# Designing a minibinder against the GrdX protein

The target is the GrdX protein from Bacillota.

Target sequence: MSHRIVTNNPLVRDSYDNVIFIEGSYEDVLIKVRDLVHAGIELIDSPLGASIRMLLSPYRSILVGTEPGHMNTDQILLIEQSILNYRTLTDRRNAEPQHEKDYAVVDKELLKASIQAYEDIRLQNYSQFTGGEFLETRA

Starting design, a 64-residue minibinder: SALSEVIVLFQKAENSPEAIEEAYEMIKEYVEEYIDDDDEDDETRRIFKIFLRIAKETYEFVKN

Folding the sequences together gives this model.
């Protein structure tokens, strides 16, 4: 497998074998990703989100790498900023979201698109940069 | 496809009322177009309606 999925979404857990399932909140998913990035696991897709997918959604799925490597300071800063951003954006919520099951469906569809985009990028980088950037620098 | 376009809107909409409103209006237009299209299957229509409902709820939240 080229990736793993950190998720609290039961639809994602039930659809994929490479899941780190979190019994918790959206924020608990972000915290797990932070811990993985601090341990040297690659952050594959952005932990940031458009307000539409973040503001009211109880669910999040995030792609991470499979192998520990060197700790990436830029990715550490990114995940830390994402947690702060999430807290700031959701601090204004005063009611539970309606349509909880709908958010699970949306999260799964967005994840499917992210996996496809990641696979497309890997194929492009392999054919274009065979001795190049993806195989560069390791800790 | 029309669903791929909606997914892009969800991925790119920034945290601003204007970006959320634009995304909601585009999704609404796509759904209205595809509800009348006999070529789309029921699952795709169901997913479109879900995206529209979520976009509408989010738009109304930020407007308030």
């Amino acid at each position: 497998m080229s990736h793993r999925i950190v998720t609290n979404n039961p639809l994602v857990r039930d659809s994929y074998d490479n899941v780190i399932f979190i019994e918790g909140s959206y924020e608990d998913v972000l915290i797990k990703v932070r811990d993985l990035v601090h341990a040297g696991i690659e952050l594959i897709d952005s932990p940031l989100g458009a307000s539409i997918r973040m503001l009211l959604s109880p669910y999040r799925s995030i792609l991470v790498g499979t192998e520990p490597g060197h700790m990436n300071t830029d990715q550490i800063l990114l995940i830390e900023q994402s947690i702060l951003n999430y807290r700031t954006l959701t601090d204004r919520r005063n009611a539970e979201p309606q349509h909880e099951k709908d958010y699970a469906v949306v999260d799964k569809e967005l994840l499917k698109a992210s996996i496809q985009a990641y696979e497309d990028i890997r194929l492009q980088n392999y054919s274009q940069f065979t001795g190049g950037e993806f195989l560069e620098t390791r800790a | 496809s029309a669903l791929s376009e909606v997914i892009v809107l969800f991925q790119k909409a920034e945290n601003s009322p204007e970006a959320i409103e634009e995304a909601y209006e585009m999704i609404k237009e796509y759904v209205e177009e595809y509800i009348d299209d006999d070529d789309e299957d029921d699952e795709t229509r169901r997913i479109f309606k879900i995206f529209l409902r979520i976009a509408k709820e989010t738009y109304e939240f930020v407007k308030n």

Structures and binding outcomes alike are computed here; none has been measured in a laboratory.

## 1. Leucine in place of Phe10, alanine in place of Glu57

Problem: The starting design is the first template. Phe10 sits in the binder's first helix and Glu57 in its third. What happens if both side chains are cut down at once?

Solution: The design scores below the template, which stays as it was. Phe10 rests against the target's Ile52, Val106 and Leu110, while Leu10 keeps only Ile52. Glu57 hydrogen-bonds to Tyr103 and to the backbone of Gln98, and Ala57 can do neither. The likely reason is lost contact at both sites, though the pair can't be separated.

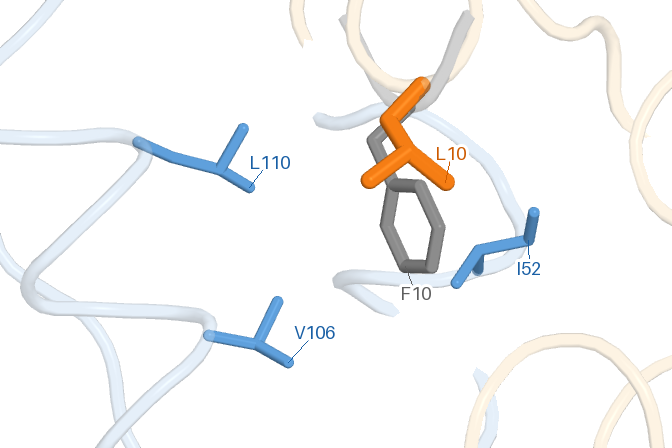
Leucine (orange) in place of the binder's Phe10 (gray), near the target's Ile52, Val106 and Leu110 (blue). Each close-up shows one of several predicted models, with close polar atoms joined by dashes; the text follows the consensus of the predictions, so the two can differ.

## 2. Leucine in place of Ile50, methionine in place of Phe61

Problem: Both residues are in the third helix. Can one greasy side chain stand in for another here?

Solution: This design is predicted to bind worse, and the template is kept. Leu50 touches the same target residues as Ile50 did, Asp102 and Val105. Position 61 changes more: Phe61 lies against Leu55, Leu56, Arg92 and Arg93, whereas Met61 reaches only Ala95. Losing the flat aromatic ring probably matters, but Leu50 may contribute too.

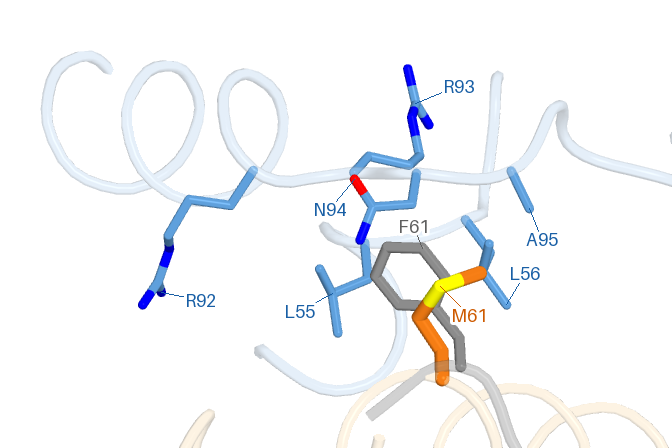
Methionine in place of the binder's Phe61, with the target's Leu55, Leu56, Arg92, Arg93, Asn94 and Ala95.

## 3. Lysine in place of Ile7, alanine in place of Phe10

Problem: These two positions are neighbors on the first helix, one turn apart. Does a new charge at one make up for a small side chain at the other?

Solution: No; the design is predicted to bind more weakly than the template, which carries on unchanged. Lys7 gains a salt bridge with the target's Glu109 and still touches Leu110, but gives up Ala113. Ala10 has only slight contact left with Ser51, Ile52 and Leu110. Alanine is probably too small to replace the ring, and the new salt bridge doesn't cover the combined cost.

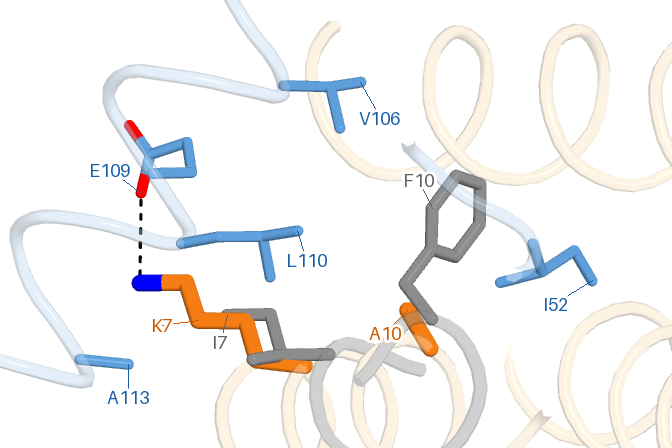
Lysine in place of the binder's Ile7 and alanine in place of Phe10, with the target's Ile52, Val106, Glu109, Leu110 and Ala113.

## 4. Arginine in place of Gln11, leucine in place of Asn15

Problem: Gln11 is in the first helix and Asn15 in the loop that follows it. How does the design respond when one residue gains charge and the other loses polarity?

Solution: It scores about level with the template, so nothing is carried forward. Arg11 forms hydrogen bonds to Ser114 and to the backbone of Leu110, but it also sits near the target's Arg53, which has the same charge. Leu15 keeps Asn15's contacts with Ser51 and Leu89 and loses its hydrogen bonds to Ser51. Gains and losses may simply cancel.

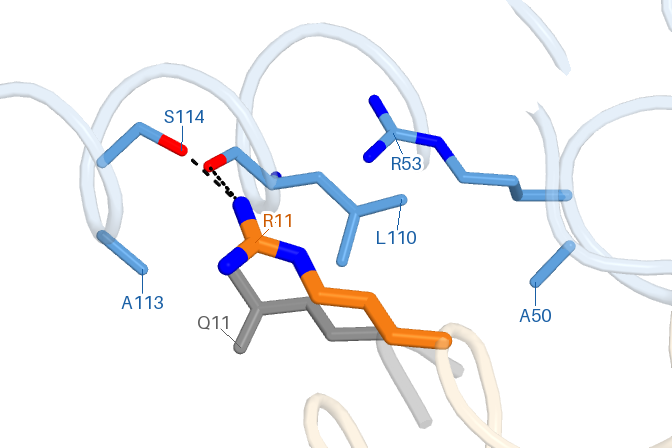
Arginine in place of the binder's Gln11, with the target's Ala50, Arg53, Leu110, Ala113 and Ser114.

## 5. Tyrosine in place of Phe10, glutamine in place of Thr58

Problem: Position 10 is in the first helix, position 58 in the third. What does added polarity do at each?

Solution: The design is predicted to bind better and becomes the new template. Tyr10 still lies against Ile52 and Leu110, now touches the target's Arg53, and its backbone hydrogen-bonds to Ser51. Gln58's side chain hydrogen-bonds to the backbone of Ile52 and Leu55, where Thr58 only made contact. Nearby, Gln11 gains hydrogen bonds to Ser114 and the backbone of Leu110. The extra hydrogen bonding plausibly helps, but the two mutations share the credit.

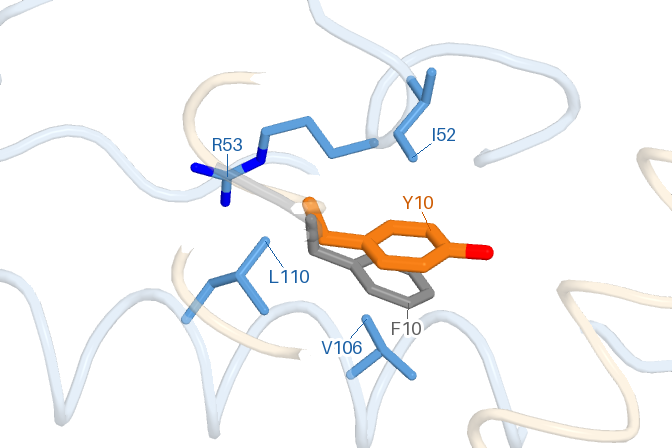
Tyrosine in place of the binder's Phe10, with the target's Ile52, Arg53, Val106 and Leu110.

## 6. Methionine in place of Ala13, tyrosine in place of Phe61

Problem: Ala13 lies in the first loop and Phe61 near the end of the third helix. Is there room for more atoms at both?

Solution: The design scores below the template, which remains in place. Ala13 touches Ile52 and shares a backbone-to-backbone hydrogen bond with it; Met13 has no lasting contact with the target. Tyr61 keeps Leu55 and Leu56 and hydrogen-bonds to Arg93, but leaves Asn94 and Ala95. The longer side chain at 13 may push the loop away, though Tyr61 could share the blame.

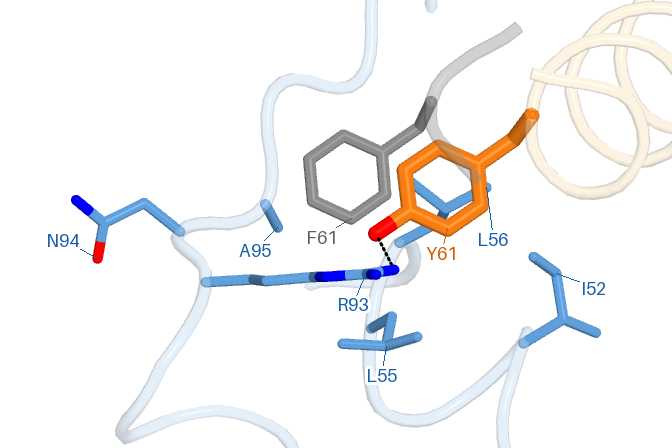
Tyrosine in place of the binder's Phe61, with the target's Ile52, Leu55, Leu56, Arg93, Asn94 and Ala95.

## 7. Tryptophan in place of Tyr10, leucine in place of Ile54

Problem: Tyr10 is in the first helix, Ile54 in the third. Does a still larger aromatic residue suit position 10?

Solution: With this pair, the design is predicted to bind far worse, and the template holds. Trp10 touches Arg53, Val106 and Leu110 but loses Ile52 and the backbone hydrogen bond to Ser51. Gln11 and Ala13 lose their hydrogen bonds to the target as well. Leu54 keeps all of Ile54's contacts and adds His99. Tryptophan's bulk probably disturbs the first helix, an inference the pairing leaves unproven.

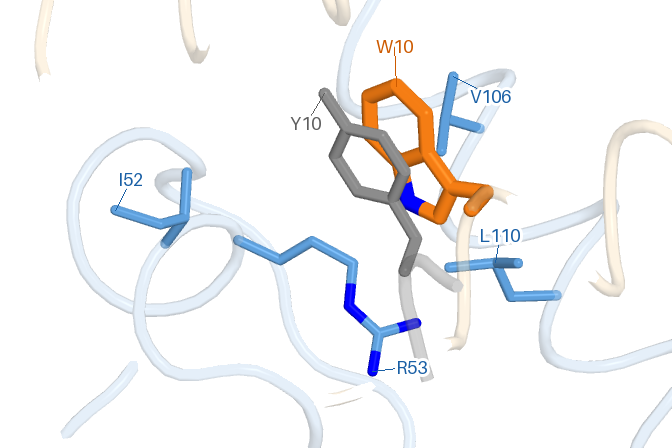
Tryptophan in place of the binder's Tyr10, with the target's Ile52, Arg53, Val106 and Leu110.

## 8. Phenylalanine in place of Arg53, glutamine in place of Glu57

Problem: These two charged residues sit one turn apart on the third helix. Are their charges needed?

Solution: Without them the design scores far below the template, which is retained. The binder's Arg53 forms a salt bridge with the target's Asp102, and Phe53 keeps only the contact with His99. Glu57 hydrogen-bonds to Tyr103 and the backbone of Gln98; Gln57 makes neither bond and only grazes Leu56 and His99. Loss of charge is a likely cause, with the shares unknown.

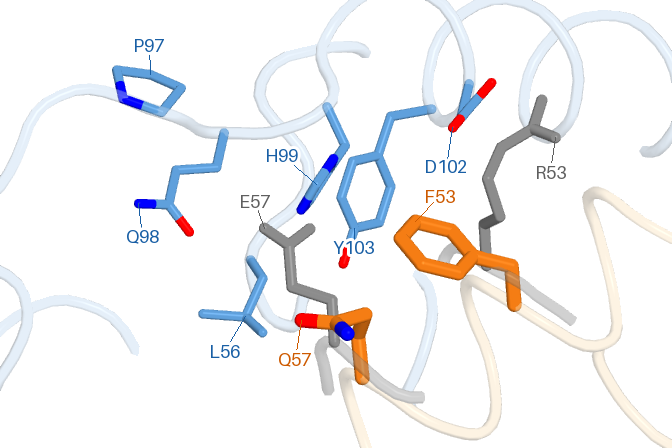
Phenylalanine in place of the binder's Arg53 and glutamine in place of Glu57, with the target's Leu56, Pro97, Gln98, His99, Asp102 and Tyr103.

## 9. Methionine in place of Glu57, tryptophan in place of Gln58

Problem: Two adjacent polar residues on the third helix become large and mostly greasy. Does extra surface pay for lost polarity?

Solution: It doesn't; this design is predicted to bind much more weakly, and the template stands. Met57 still touches Leu56, His99 and Tyr103 but has no hydrogen bonds. Trp58 turns to Arg53 and Met54 of the target, bonding to the backbone of Arg53 instead of Ile52 and Leu55. The lost polar contacts probably weigh most, but either mutation could be responsible.

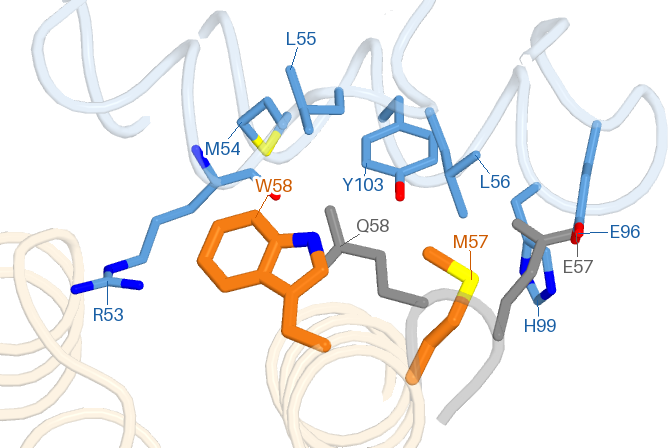
Methionine in place of the binder's Glu57 and tryptophan in place of Gln58, with the target's Arg53, Met54, Leu55, Leu56, Glu96, His99 and Tyr103.

## 10. Arginine in place of Glu57, asparagine in place of Phe61

Problem: Both positions are on the third helix, one turn apart. What if the charge at 57 is reversed and the ring at 61 becomes a small polar group?

Solution: The design scores far below the template, so neither mutation is kept. Arg57 finds a salt bridge with the target's Glu96 but loses Gln98 and Tyr103. Asn61 has only faint contact with Leu56 and Glu96, and the whole binder shifts on the target. Asparagine is probably too small and polar for the greasy surface Phe61 covers, though Arg57 may also drive the shift.

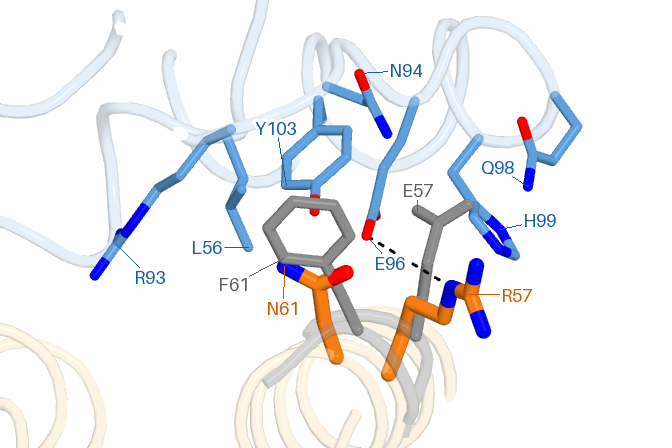
Arginine in place of the binder's Glu57 and asparagine in place of Phe61, with the target's Leu56, Arg93, Asn94, Glu96, Gln98, His99 and Tyr103.

## 11. Glutamine in place of Glu14, valine in place of Ile47

Problem: Glu14 is in the first loop, and Ile47 is in the third helix. Both mutations are modest; is the effect modest too?

Solution: No, the design is predicted to bind far worse, and the template is unchanged. Yet Glu14 makes only slight contact to begin with, and Val47 touches Glu109 just as Ile47 does. Elsewhere, the backbone hydrogen bonds from Tyr10 to Ser51 and from Asn15 to Ala50 disappear. The contacts at the mutated positions don't explain so large a drop.

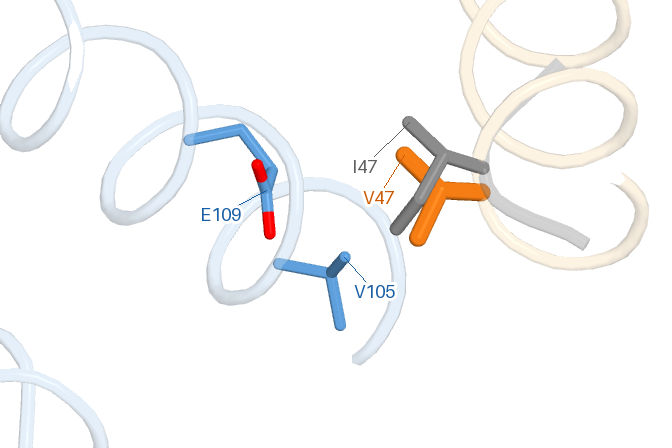
Valine in place of the binder's Ile47, with the target's Val105 and Glu109.

## 12. Leucine in place of Phe51, arginine in place of Glu57

Problem: Arginine returns at position 57, now with a change at Phe51, also in the third helix. Does it fare differently in this company?

Solution: The design still scores below the template, which goes forward as before. Leu51 touches Val106, as Phe51 did. Arg57 again pairs with the target's Glu96 and loses the hydrogen bonds to Tyr103 and the backbone of Gln98. One salt bridge seems a poor exchange for those bonds, although Leu51 may add to the loss.

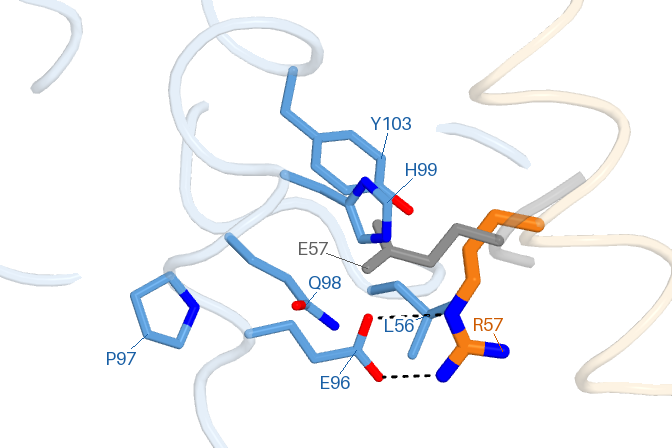
Arginine in place of the binder's Glu57, with the target's Leu56, Glu96, Pro97, Gln98, His99 and Tyr103.

## 13. Leucine in place of Asn15, valine in place of Ile54

Problem: Leucine is back at position 15 in the first loop, this time with a slightly smaller residue at 54 in the third helix. What does this pairing do?

Solution: It is predicted to bind more tightly, and both mutations enter the template. Leu15 keeps Asn15's contacts with Ser51, Ile52 and Leu89, adds Leu55, and retains the backbone hydrogen bond with Ala50. Val54 touches the same residues as Ile54: Asp102, Tyr103 and Val106. A greasy side chain plausibly suits the surface around position 15, but Val54 may have a part in the gain.

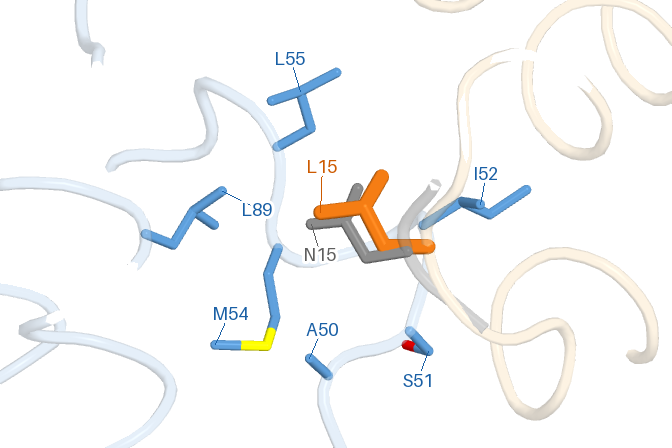
Leucine in place of the binder's Asn15, with the target's Ala50, Ser51, Ile52, Met54, Leu55 and Leu89.

## 14. Phenylalanine in place of Tyr10, aspartate in place of Gln11

Problem: Position 10 goes back to its original residue, while its neighbor on the first helix turns acidic. Does the template tolerate this?

Solution: Poorly: the design scores far below the template, which is kept. Phe10 touches Ile52, Val106 and Leu110 but lacks the backbone hydrogen bond to Ser51. Asp11 gains a salt bridge with the target's Arg53 and loses Gln11's bonds to Ser114 and the backbone of Leu110. Aspartate is shorter than glutamine, which may be why those bonds go, but the two mutations can't be told apart.

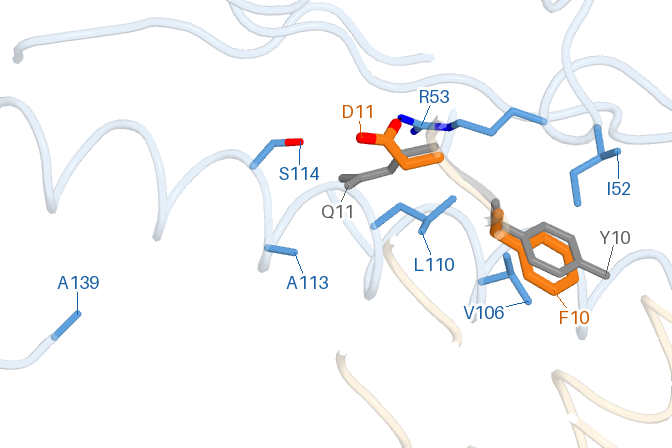
Phenylalanine in place of the binder's Tyr10 and aspartate in place of Gln11, with the target's Ile52, Arg53, Val106, Leu110, Ala113, Ser114 and Ala139.

## 15. Lysine in place of Arg45, tyrosine in place of Phe61

Problem: Both mutations are in the third helix, and each swaps a residue for a close relative. Can the design absorb them?

Solution: It can; the design scores about the same as the template, which is left alone. Neither Arg45 nor Lys45 has lasting contact with the target. Tyr61 keeps Leu55, Leu56 and Ala95, and its side chain hydrogen-bonds to the backbone of Arg93, replacing a bond made by Phe61's own backbone. Keeping an aromatic ring of similar size probably explains the small effect.

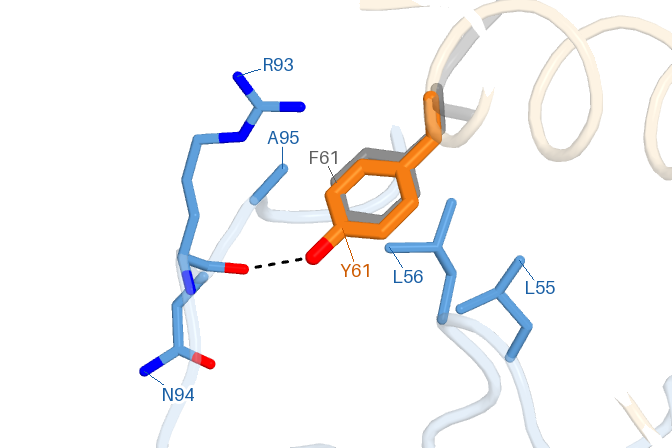
Tyrosine in place of the binder's Phe61, with the target's Leu55, Leu56, Arg93, Asn94 and Ala95.

## 16. Glutamate in place of Ala19, tryptophan in place of Phe61

Problem: Ala19 is in the second helix, Phe61 in the third. Does position 61 accept the largest aromatic residue?

Solution: In this pairing the design is predicted to bind far worse, and the template persists. Trp61 holds on to Leu55 and Leu56 but loses Arg93, Asn94 and Ala95. Glu19 gives up Ala19's slight touch on Ile52. Tryptophan may be too bulky here, though the added charge at 19 could also do harm.

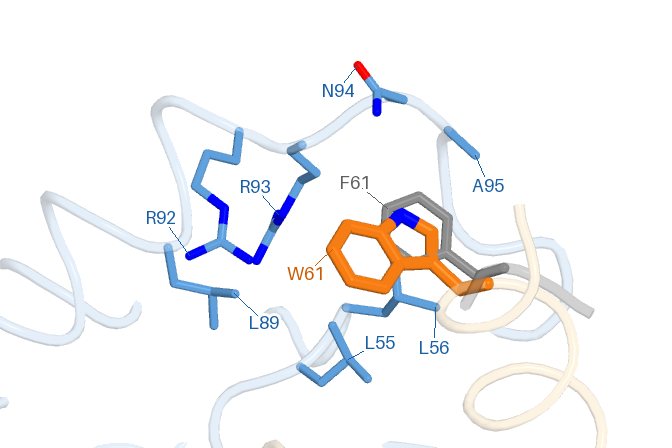
Tryptophan in place of the binder's Phe61, with the target's Leu55, Leu56, Leu89, Arg92, Arg93, Asn94 and Ala95.

## 17. Threonine in place of Ala13, phenylalanine in place of Glu14

Problem: Two neighbors in the first loop both grow, one of them into an aromatic residue. Does the loop put the new atoms to use?

Solution: Apparently not, as the design scores far below the template, which stays. Thr13 keeps Ala13's contact and backbone hydrogen bond with Ile52. Phe14 only skims Leu48, Ala50 and Ser51, a weak return for a large greasy side chain. Tyr10 also loses its backbone bond to Ser51. These contacts only partly account for the size of the drop.

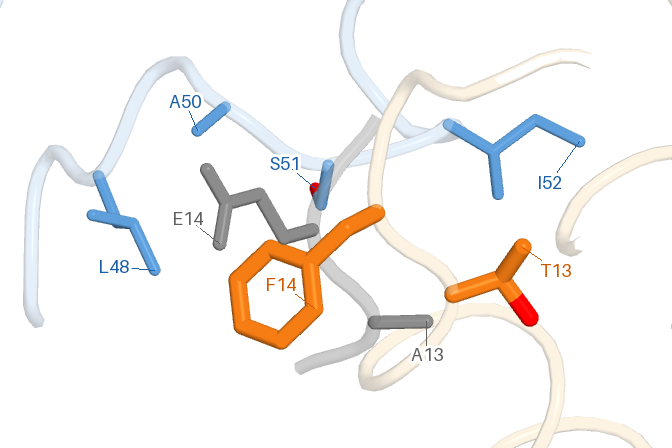
Threonine in place of the binder's Ala13 and phenylalanine in place of Glu14, with the target's Leu48, Ala50, Ser51 and Ile52.

## 18. Threonine in place of Leu15, valine in place of Ala23

Problem: Position 15 in the first loop becomes smaller and more polar, while position 23 in the second helix becomes larger. Do the two balance out?

Solution: They don't; the design is predicted to bind worse than the template. Val23 gains contact with Ile52, but Thr15 loses that residue along with the backbone hydrogen bond to Ala50. Threonine probably covers less of the greasy surface than leucine, though Val23 may not be harmless.

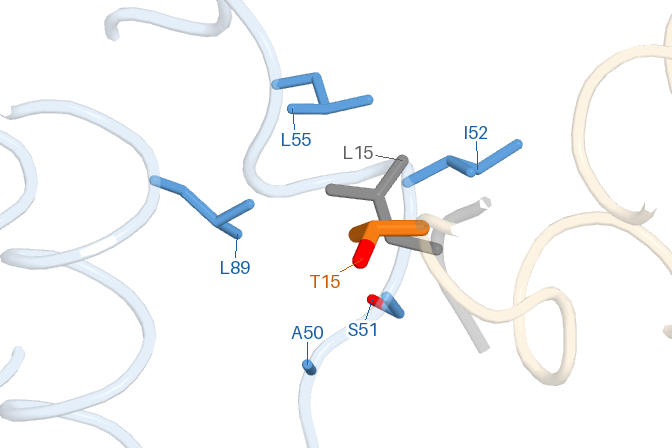
Threonine in place of the binder's Leu15, with the target's Ala50, Ser51, Ile52, Leu55 and Leu89.

## The best design, and what this target wants

The best design is the one from trial 13, with Tyr10, Leu15, Val54 and Gln58. It is predicted to bind far better than the starting design.

Best design: SALSEVIVLYQKAELSPEAIEEAYEMIKEYVEEYIDDDDEDDETRRIFKIFLRVAKEQYEFVKN

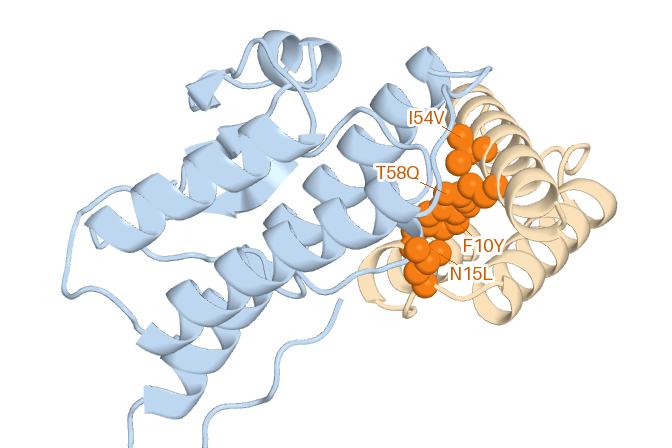
The whole complex of the best design, with the target in pale blue, the binder in pale orange, and the side chains that differ from the starting design as orange spheres.

The predictions favor a binder that combines greasy contact with a few well-placed polar bonds. Most mutations came in pairs, so these lessons are leanings, not proofs.

On the first helix, position 10 favors a mid-sized aromatic residue. Tyrosine is in the best design, while every design with leucine, alanine or tryptophan there scores lower. Position 11 wants a side chain that can reach Ser114 and the backbone of Leu110: glutamine does, arginine holds level, and the design with aspartate falls far behind. In the loop, position 13 favors staying alanine, and position 15 favors leucine, at least alongside Val54.

On the third helix, Glu57 is the most consistent lesson. Alanine, glutamine, methionine and arginine all lose its hydrogen bonds to Tyr103 and the backbone of Gln98, and every design carrying them scores lower. Arg53, which pairs with the target's Asp102, also looks worth keeping. Gln58 suits the exposed backbone of Ile52 and Leu55. Position 61 wants a phenylalanine or tyrosine ring against Leu55 and Leu56; designs with methionine, asparagine or tryptophan there all do worse.

What to avoid, then, is trading away the polar bonds at 57 for grease or for the opposite charge, and forcing tryptophan into positions 10, 58 or 61. Mutations in the first loop also call for care: several designs drop sharply even where the direct contacts hardly change.